Biochemist: The target is bacterial large ribosomal subunit protein uL23.

Target sequence: MKDAYQVILQPLITEKSTIFRESNKYAFVVDRKATKPQIRRAAEELFDIEGDILKIRTMRVRGKPKGKMLRYQRGRKPHWKKAIITLKEGATIQAFETI

Starting minibinder sequence: DEEDEGLTPDERETRRNMRIVAAGNLERAYRYRREFRATGSPRARRKYRRLKRFFIGIVRKHLLEEEFRDAVRDLEEDNQ

Folding the sequences together gives this model.
């Protein structure tokens, strides 16, 4: 079983992250194969927020397309998985509040 | 997408971000160690040991061990 820091690979901290934090939302790069339950457990363990996660959304971030071959497309698009974790009202991930 | 560049952080920014995560794990590890020493709580001990493992794993993976040298030494010498 993977440790939490192997499931949640790093936070996504951008200038738009401030807007997310005002809405109790935190974005992460997560393991490509991670499921929402695995991400939930990892975040709860890593950030000590058990019971505080309201919602988890995931999305695949597409890599560059591999050409336009109409007859036959074979290629691996490098992609990563992004997770947006919404916390309950009043809950925060303390480590990111000082940024 | 317009909200960000759709790119992962580069190696330098990744280390900066993971330094923040490591520092948070360290702080919470010390809080649970204090709670365990004060109360004997098995839950506090388990959380302490877990956060210690995460902290050490993170600083070694991202080459931050020297920045946290005293903390790594302290935690590795603690057998609780």

Structural biologist: All structures and binding effects here are computed predictions, untested by experiment.

Biochemist: What does the binder substitution Y32L do?

Structural biologist: Tyr32, in helix 1, lies against target Asp48 and hydrogen-bonds to it. The candidate scores far below the starting design, our reference. No reliable pose emerges, perhaps because leucine cannot supply that hydrogen bond.

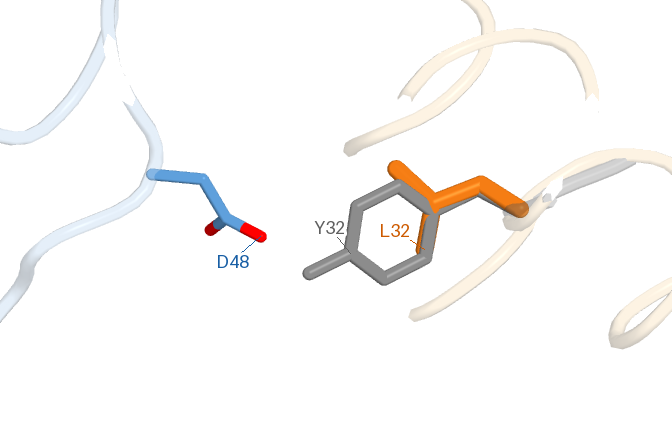
Y32L is overlaid on the earlier pose near target Asp48, with the old side chain gray, the new one orange and target residues blue. Each close-up shows one of several predicted models, with close polar atoms joined by dashes; only those that persist from model to model count as bonds in the text.

Biochemist: And F54K, in helix 2?

Structural biologist: Phe54 nestles among target Asp3, Ala4, Tyr5, Glu45 and Leu46. Predicted binding is much weaker with lysine. The binder's placement becomes uncertain; despite the nearby acids, this patch probably needs a broad nonpolar ring.

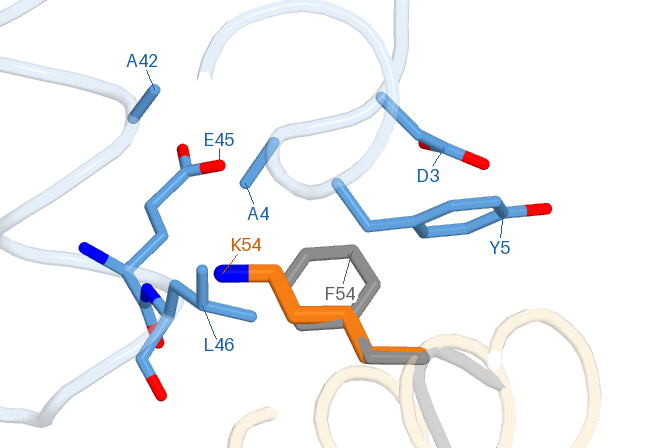
F54K is overlaid on the earlier pose beside target Asp3, Tyr5, Glu45 and Leu46.

Biochemist: What about E2P?

Structural biologist: Glu2, in the binder's N-terminal loop, has no lasting target contact. Proline is predicted to strengthen binding, and this candidate becomes the reference. Pro2 has no steady partner either, but binder Asp10 gains a salt bridge to target Lys77 while binder Pro9 leaves target Gln10. The effect may be indirect, through a stiffer loop.

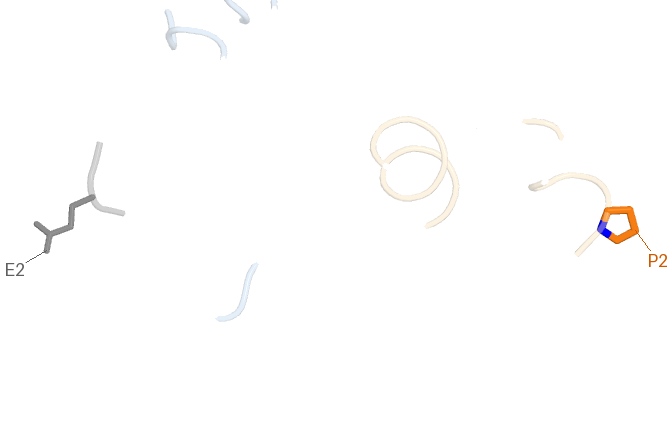
E2P is shown with the old binder overlaid on the new pose and no target residue within drawing range.

Biochemist: How does I58M fare?

Structural biologist: Ile58, in helix 2, rests against target Tyr5. Methionine is predicted to destabilize the complex severely. Its contacts are uncertain, but a longer, flexible chain may support that ring less well than branched isoleucine.

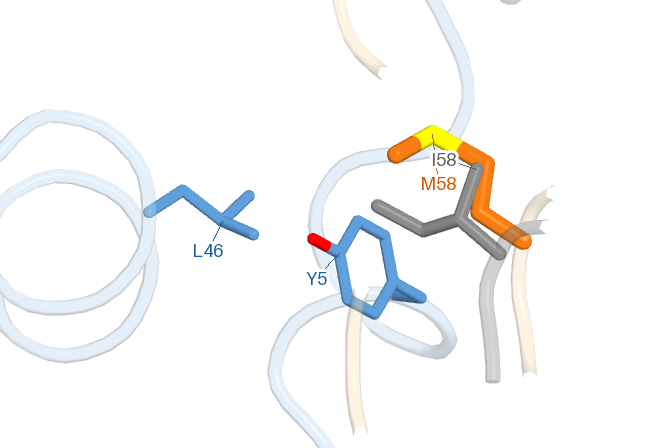
I58M is shown with target Tyr5 and Leu46.

Biochemist: What happens with F54D?

Structural biologist: This replaces the ring lying against target Tyr5, Leu46 and their neighbors. The candidate scores far below the reference, with no dependable pose. Like lysine, aspartate presumably forfeits nonpolar packing, and it may also repel target Asp3 and Glu45.

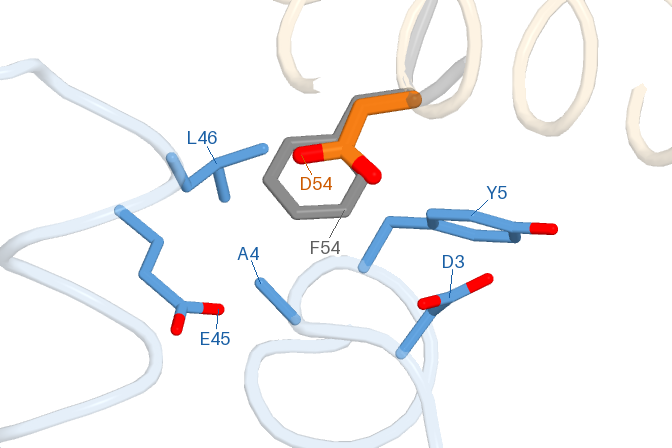
F54D is overlaid on the earlier pose among target Asp3, Ala4, Tyr5, Glu45 and Leu46.

Biochemist: And N17D?

Structural biologist: Asn17, in helix 1, hydrogen-bonds to target Gln10 and the Pro11 backbone, and touches Pro11 and Ile13. Aspartate is predicted to be very damaging, leaving the pose unresolved. Although similar in shape, it lacks the amide donor that the backbone carbonyl probably needs.

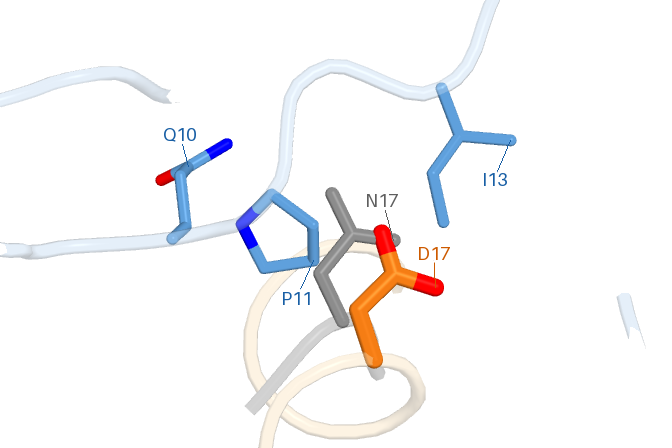
N17D is shown with target Gln10, Pro11 and Ile13.

Biochemist: What does K61V do?

Structural biologist: Lys61, in helix 2, only grazes target Tyr5 and Leu9. Valine is predicted to weaken binding sharply in this background. No convincing pose results, and such faint original contacts do not explain the loss.

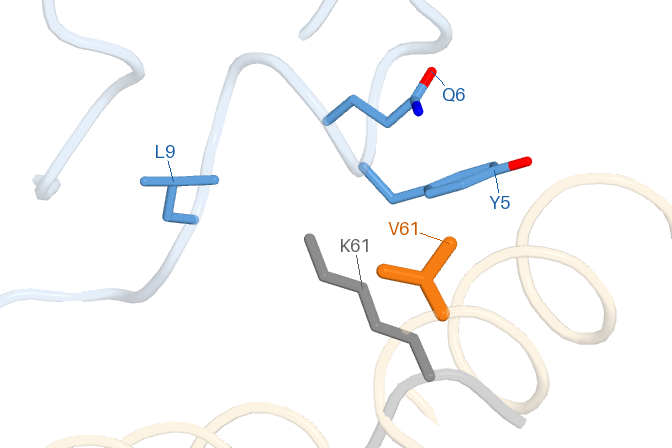
K61V is shown near target Tyr5, Gln6 and Leu9.

Biochemist: How about R28I?

Structural biologist: Arg28, in helix 1, hydrogen-bonds to the backbone of target Leu46 and lies along Phe47 and Asp48. Predicted binding is far weaker, and the binder cannot be placed reliably. This particular reference may depend on that hydrogen bond, which isoleucine's side chain cannot make.

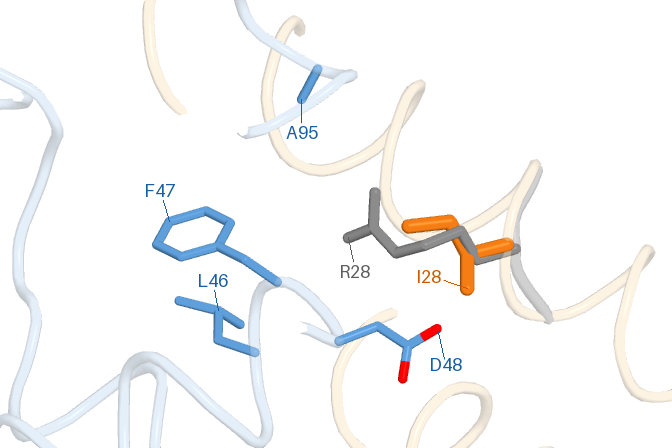
R28I is overlaid on the earlier pose near target Leu46, Phe47 and Asp48.

Biochemist: And M18T?

Structural biologist: Met18, in helix 1, leans on target Gln10. Threonine is predicted to destabilize the complex greatly. There is no trustworthy pose to inspect, but threonine may be too short, and it generally suits helices less well.

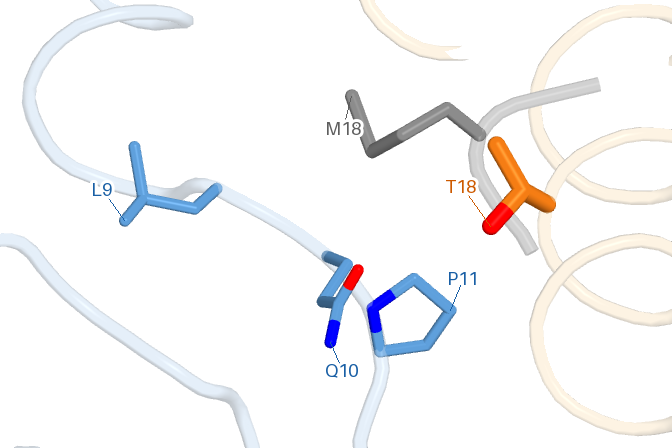
M18T is shown with target Leu9, Gln10 and Pro11.

Biochemist: What comes of K47R?

Structural biologist: Lys47, in helix 2, forms salt bridges with target Asp48 and Glu50. The candidate scores far below the reference, and its docking is uncertain. Since arginine keeps the charge, its bulkier tip or different geometry may be responsible.

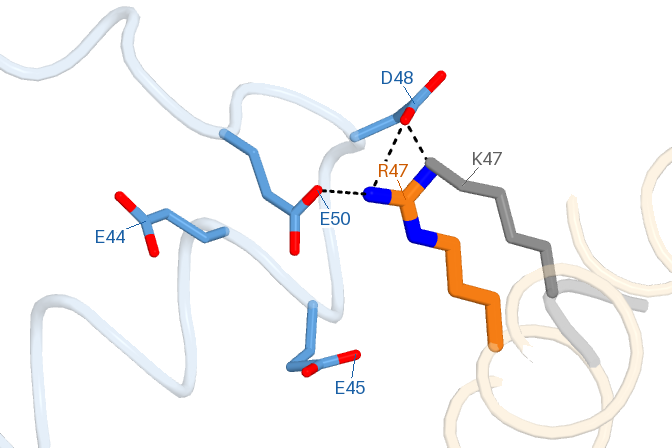
K47R is shown with target Glu44, Glu45, Asp48 and Glu50.

Biochemist: What about T8M?

Structural biologist: Thr8, in the binder's N-terminal loop, makes no persistent target contact. Methionine is predicted to stabilize the complex and joins E2P in the reference. Met8 reaches target Trp80, and binder Pro9 settles against target Gln10 and Leu12, although binder Asp10 loses its bridge to target Lys77. Nonpolar contact with the indole ring plausibly anchors the loop.

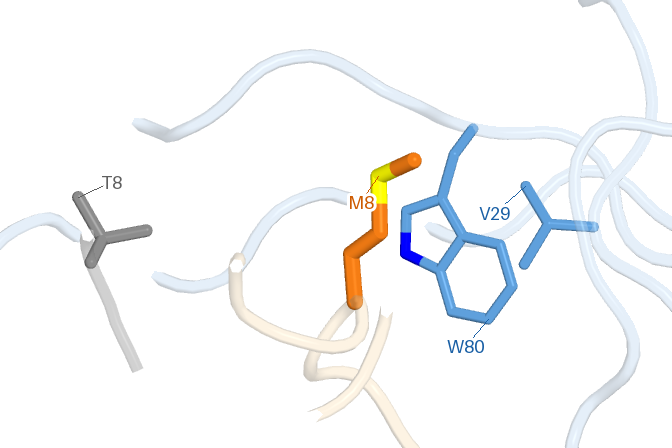
T8M is shown near target Val29 and Trp80, with the old binder overlaid on the new pose.

Biochemist: And L51H?

Structural biologist: Leu51, in helix 2, just brushes target Glu45 and Leu46. Histidine is predicted to be advantageous and is carried into the reference. It only skims those residues and target Asp48, but elsewhere binder Gly6 gains a backbone hydrogen bond to target Trp80, binder Asn25 bonds to the target Leu46 backbone, and binder Arg31 forms a salt bridge with Asp48. The benefit may come from a subtle reseating of the binder.

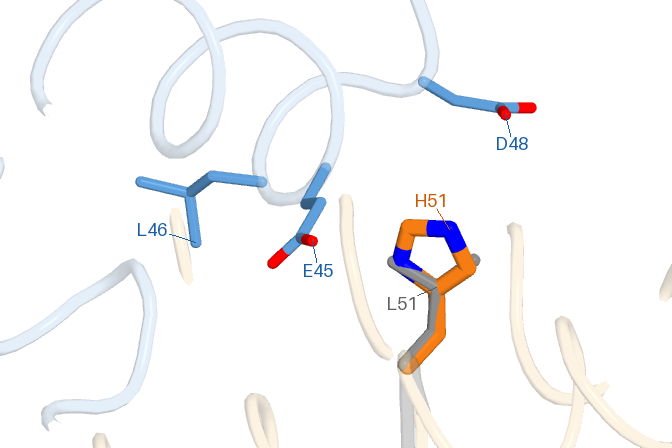
L51H is shown with target Glu45, Leu46 and Asp48.

Biochemist: How does G6D compare?

Structural biologist: Gly6, in the loop, makes that backbone hydrogen bond to target Trp80. Predicted binding is essentially unchanged, so the reference stays. Asp6 trades the bond for packing against Trp80 and a salt bridge to target Lys82, while binder Met18 picks up target Leu9. Gains and losses may cancel.

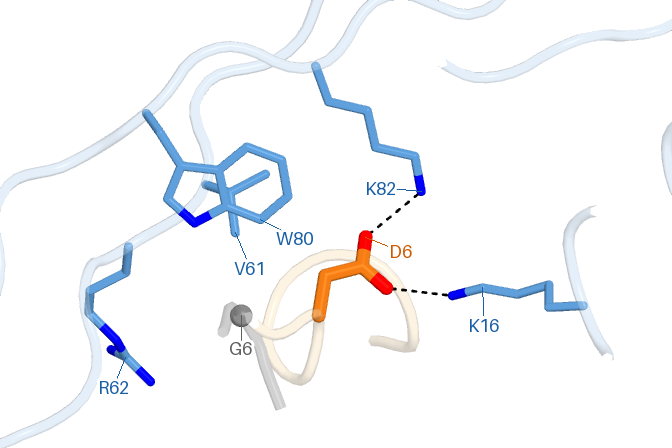
G6D is shown near target Lys16, Trp80 and Lys82.

Biochemist: What does M8P do?

Structural biologist: Met8 rests on target Trp80. Proline is predicted to be tolerated, without displacing the reference. It also sits against Trp80, and binder Met18 gains contact with target Leu9. Either nonpolar side chain seems able to cover the ring in a way threonine does not.

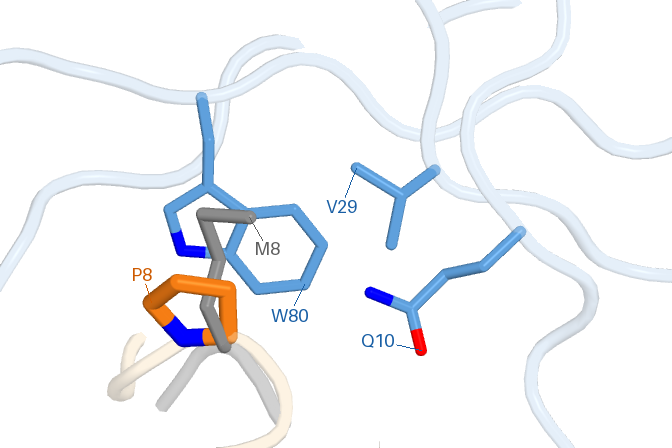
M8P is shown with target Gln10, Val29 and Trp80.

Biochemist: And R28I on the current reference?

Structural biologist: Arg28 still bonds to the target Leu46 backbone and contacts Phe47 and Asp48. This time the candidate scores about level with the reference, which stays. Ile28 touches Asp48, and binder His51 gains a hydrogen bond to the target Glu45 backbone. Binder Gly6 loses its bond to target Trp80, and binder Val21 its contact with Phe47. Support from binder Asn25, Arg31 and His51 may now make Arg28 dispensable.

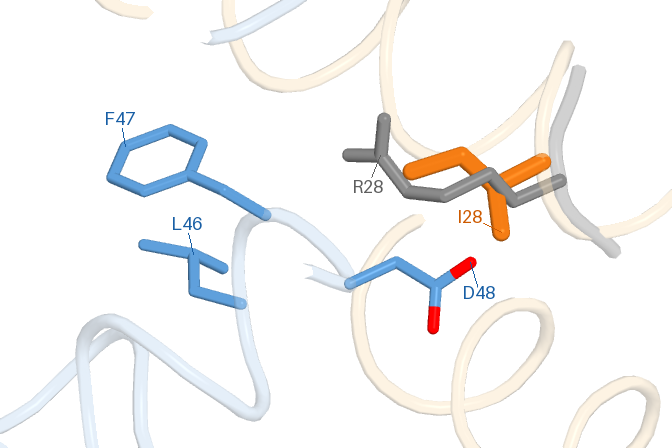
R28I is shown with target Leu46, Phe47 and Asp48.

Biochemist: What about N25W?

Structural biologist: Asn25, in helix 1, hydrogen-bonds to the backbone of target Leu46. Tryptophan is predicted to weaken binding drastically. No clear pose emerges; the large ring probably both breaks that bond and crowds the site.

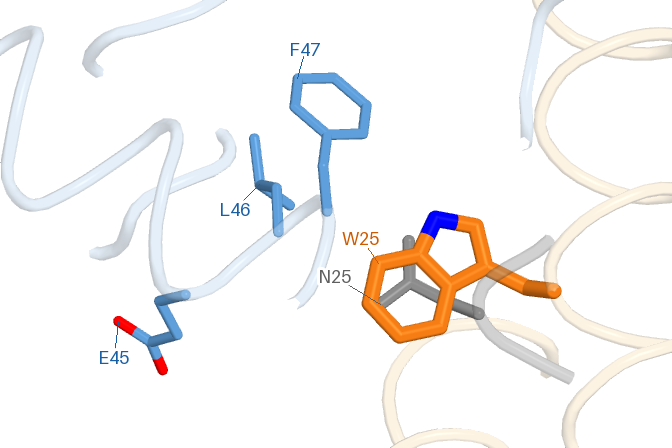
N25W is shown with target Glu45, Leu46 and Phe47.

Biochemist: How does E5M fare?

Structural biologist: Glu5, in the loop, has no consistent target partner. The substitution is predicted to be neutral and is not kept. Met5 merely grazes target Trp80, probably too lightly to matter.

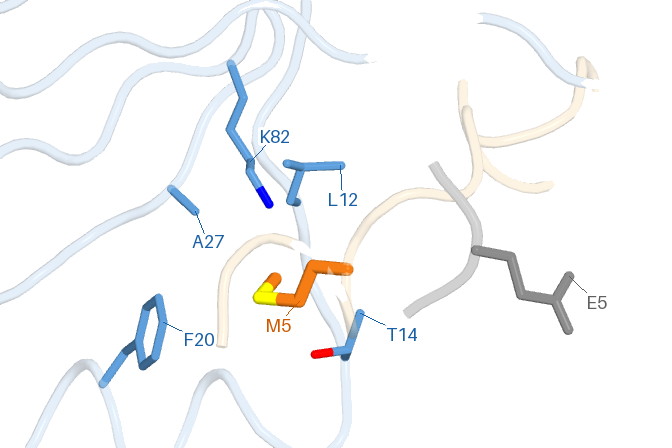
E5M is shown near target Leu12, Phe20 and Lys82, with the old binder overlaid on the new pose.

Biochemist: And G6E?

Structural biologist: Gly6 bonds through its backbone to target Trp80. With glutamate, predicted binding is about the same, and the reference keeps glycine. Glu6 lies against target Trp80 and Lys82 and forms a salt bridge with the latter. As with aspartate, this appears to offset the lost hydrogen bond.

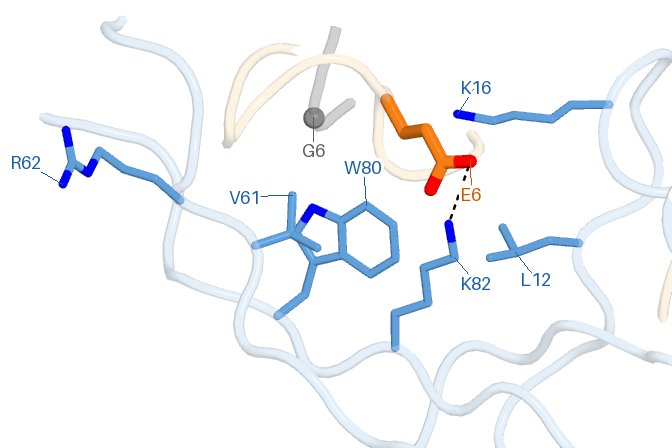
G6E is shown near target Lys16, Trp80 and Lys82.

Biochemist: What happens with K61I?

Structural biologist: In this reference, Lys61 rests against target Tyr5. Isoleucine is predicted to be tolerated but is not adopted. It preserves that contact, while binder Asp1 gains packing and a salt bridge with target Lys16, and binder Met18 meets target Leu9. The charge at position 61 thus seems unnecessary here. The contrast with valine could reflect isoleucine's extra reach or the changed background.

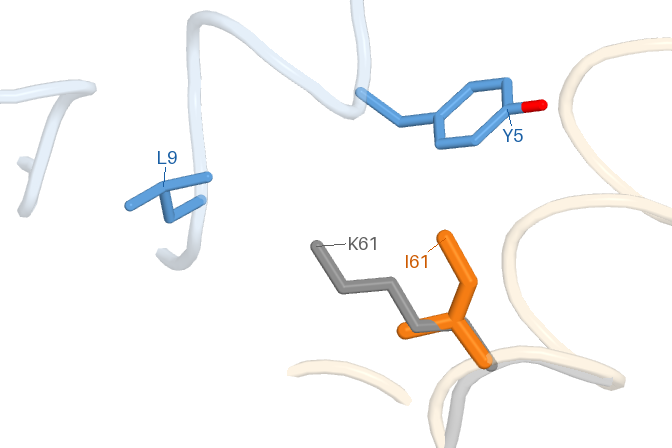
K61I is shown with target Tyr5 and Leu9.

Biochemist: Which candidate ranks best overall?

Structural biologist: The one combining E2P, T8M and L51H. It scores far above the starting design, and its interface is modeled with confidence.

Its sequence is: DPEDEGLMPDERETRRNMRIVAAGNLERAYRYRREFRATGSPRARRKYRRHKRFFIGIVRKHLLEEEFRDAVRDLEEDNQ

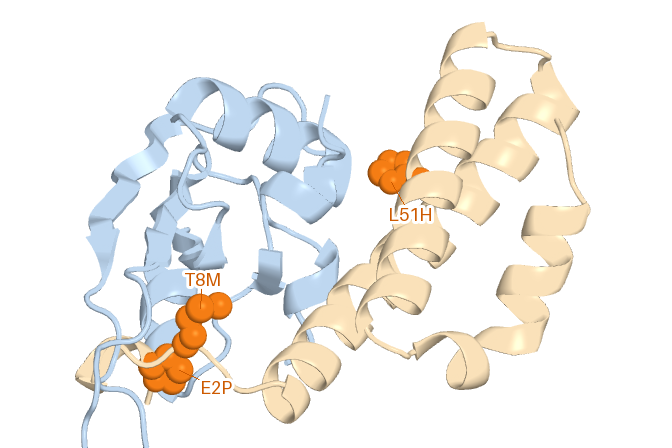
The final complex is shown with the target pale blue, the binder pale orange and the side chains from E2P, T8M and L51H as orange spheres.

Biochemist: So what does this target want from a binder?

Structural biologist: The predictions favor nonpolar packing surrounded by well-placed polar groups. On the binder, that means an aromatic Phe54 against target Tyr5 and Leu46, a branched Ile58 against Tyr5, and a long Met18 against target Gln10. Binder Ile20 and Val21 add nonpolar contacts, though no substitution probes them.

Exposed target backbone at Pro11 and Leu46 favors compact hydrogen-bond donors, here binder Asn17 and Asn25. The target's acidic loop favors binder Tyr32 at Asp48 and binder Lys47 bridging Asp48 and Glu50. At binder position 8, methionine or proline suits target Trp80, while binder Pro2 and His51 seem to help indirectly.

The predictions argue against charge at binder position 54, aspartate at 17 and great bulk at 25, and even conservative substitutions such as K47R and I58M fare badly. Binder positions 5 and 6 look more forgiving. Positions 28 and 61 accept isoleucine in the best design, but R28I shows that a substitution predicted to be tolerated in one background can be very damaging in another.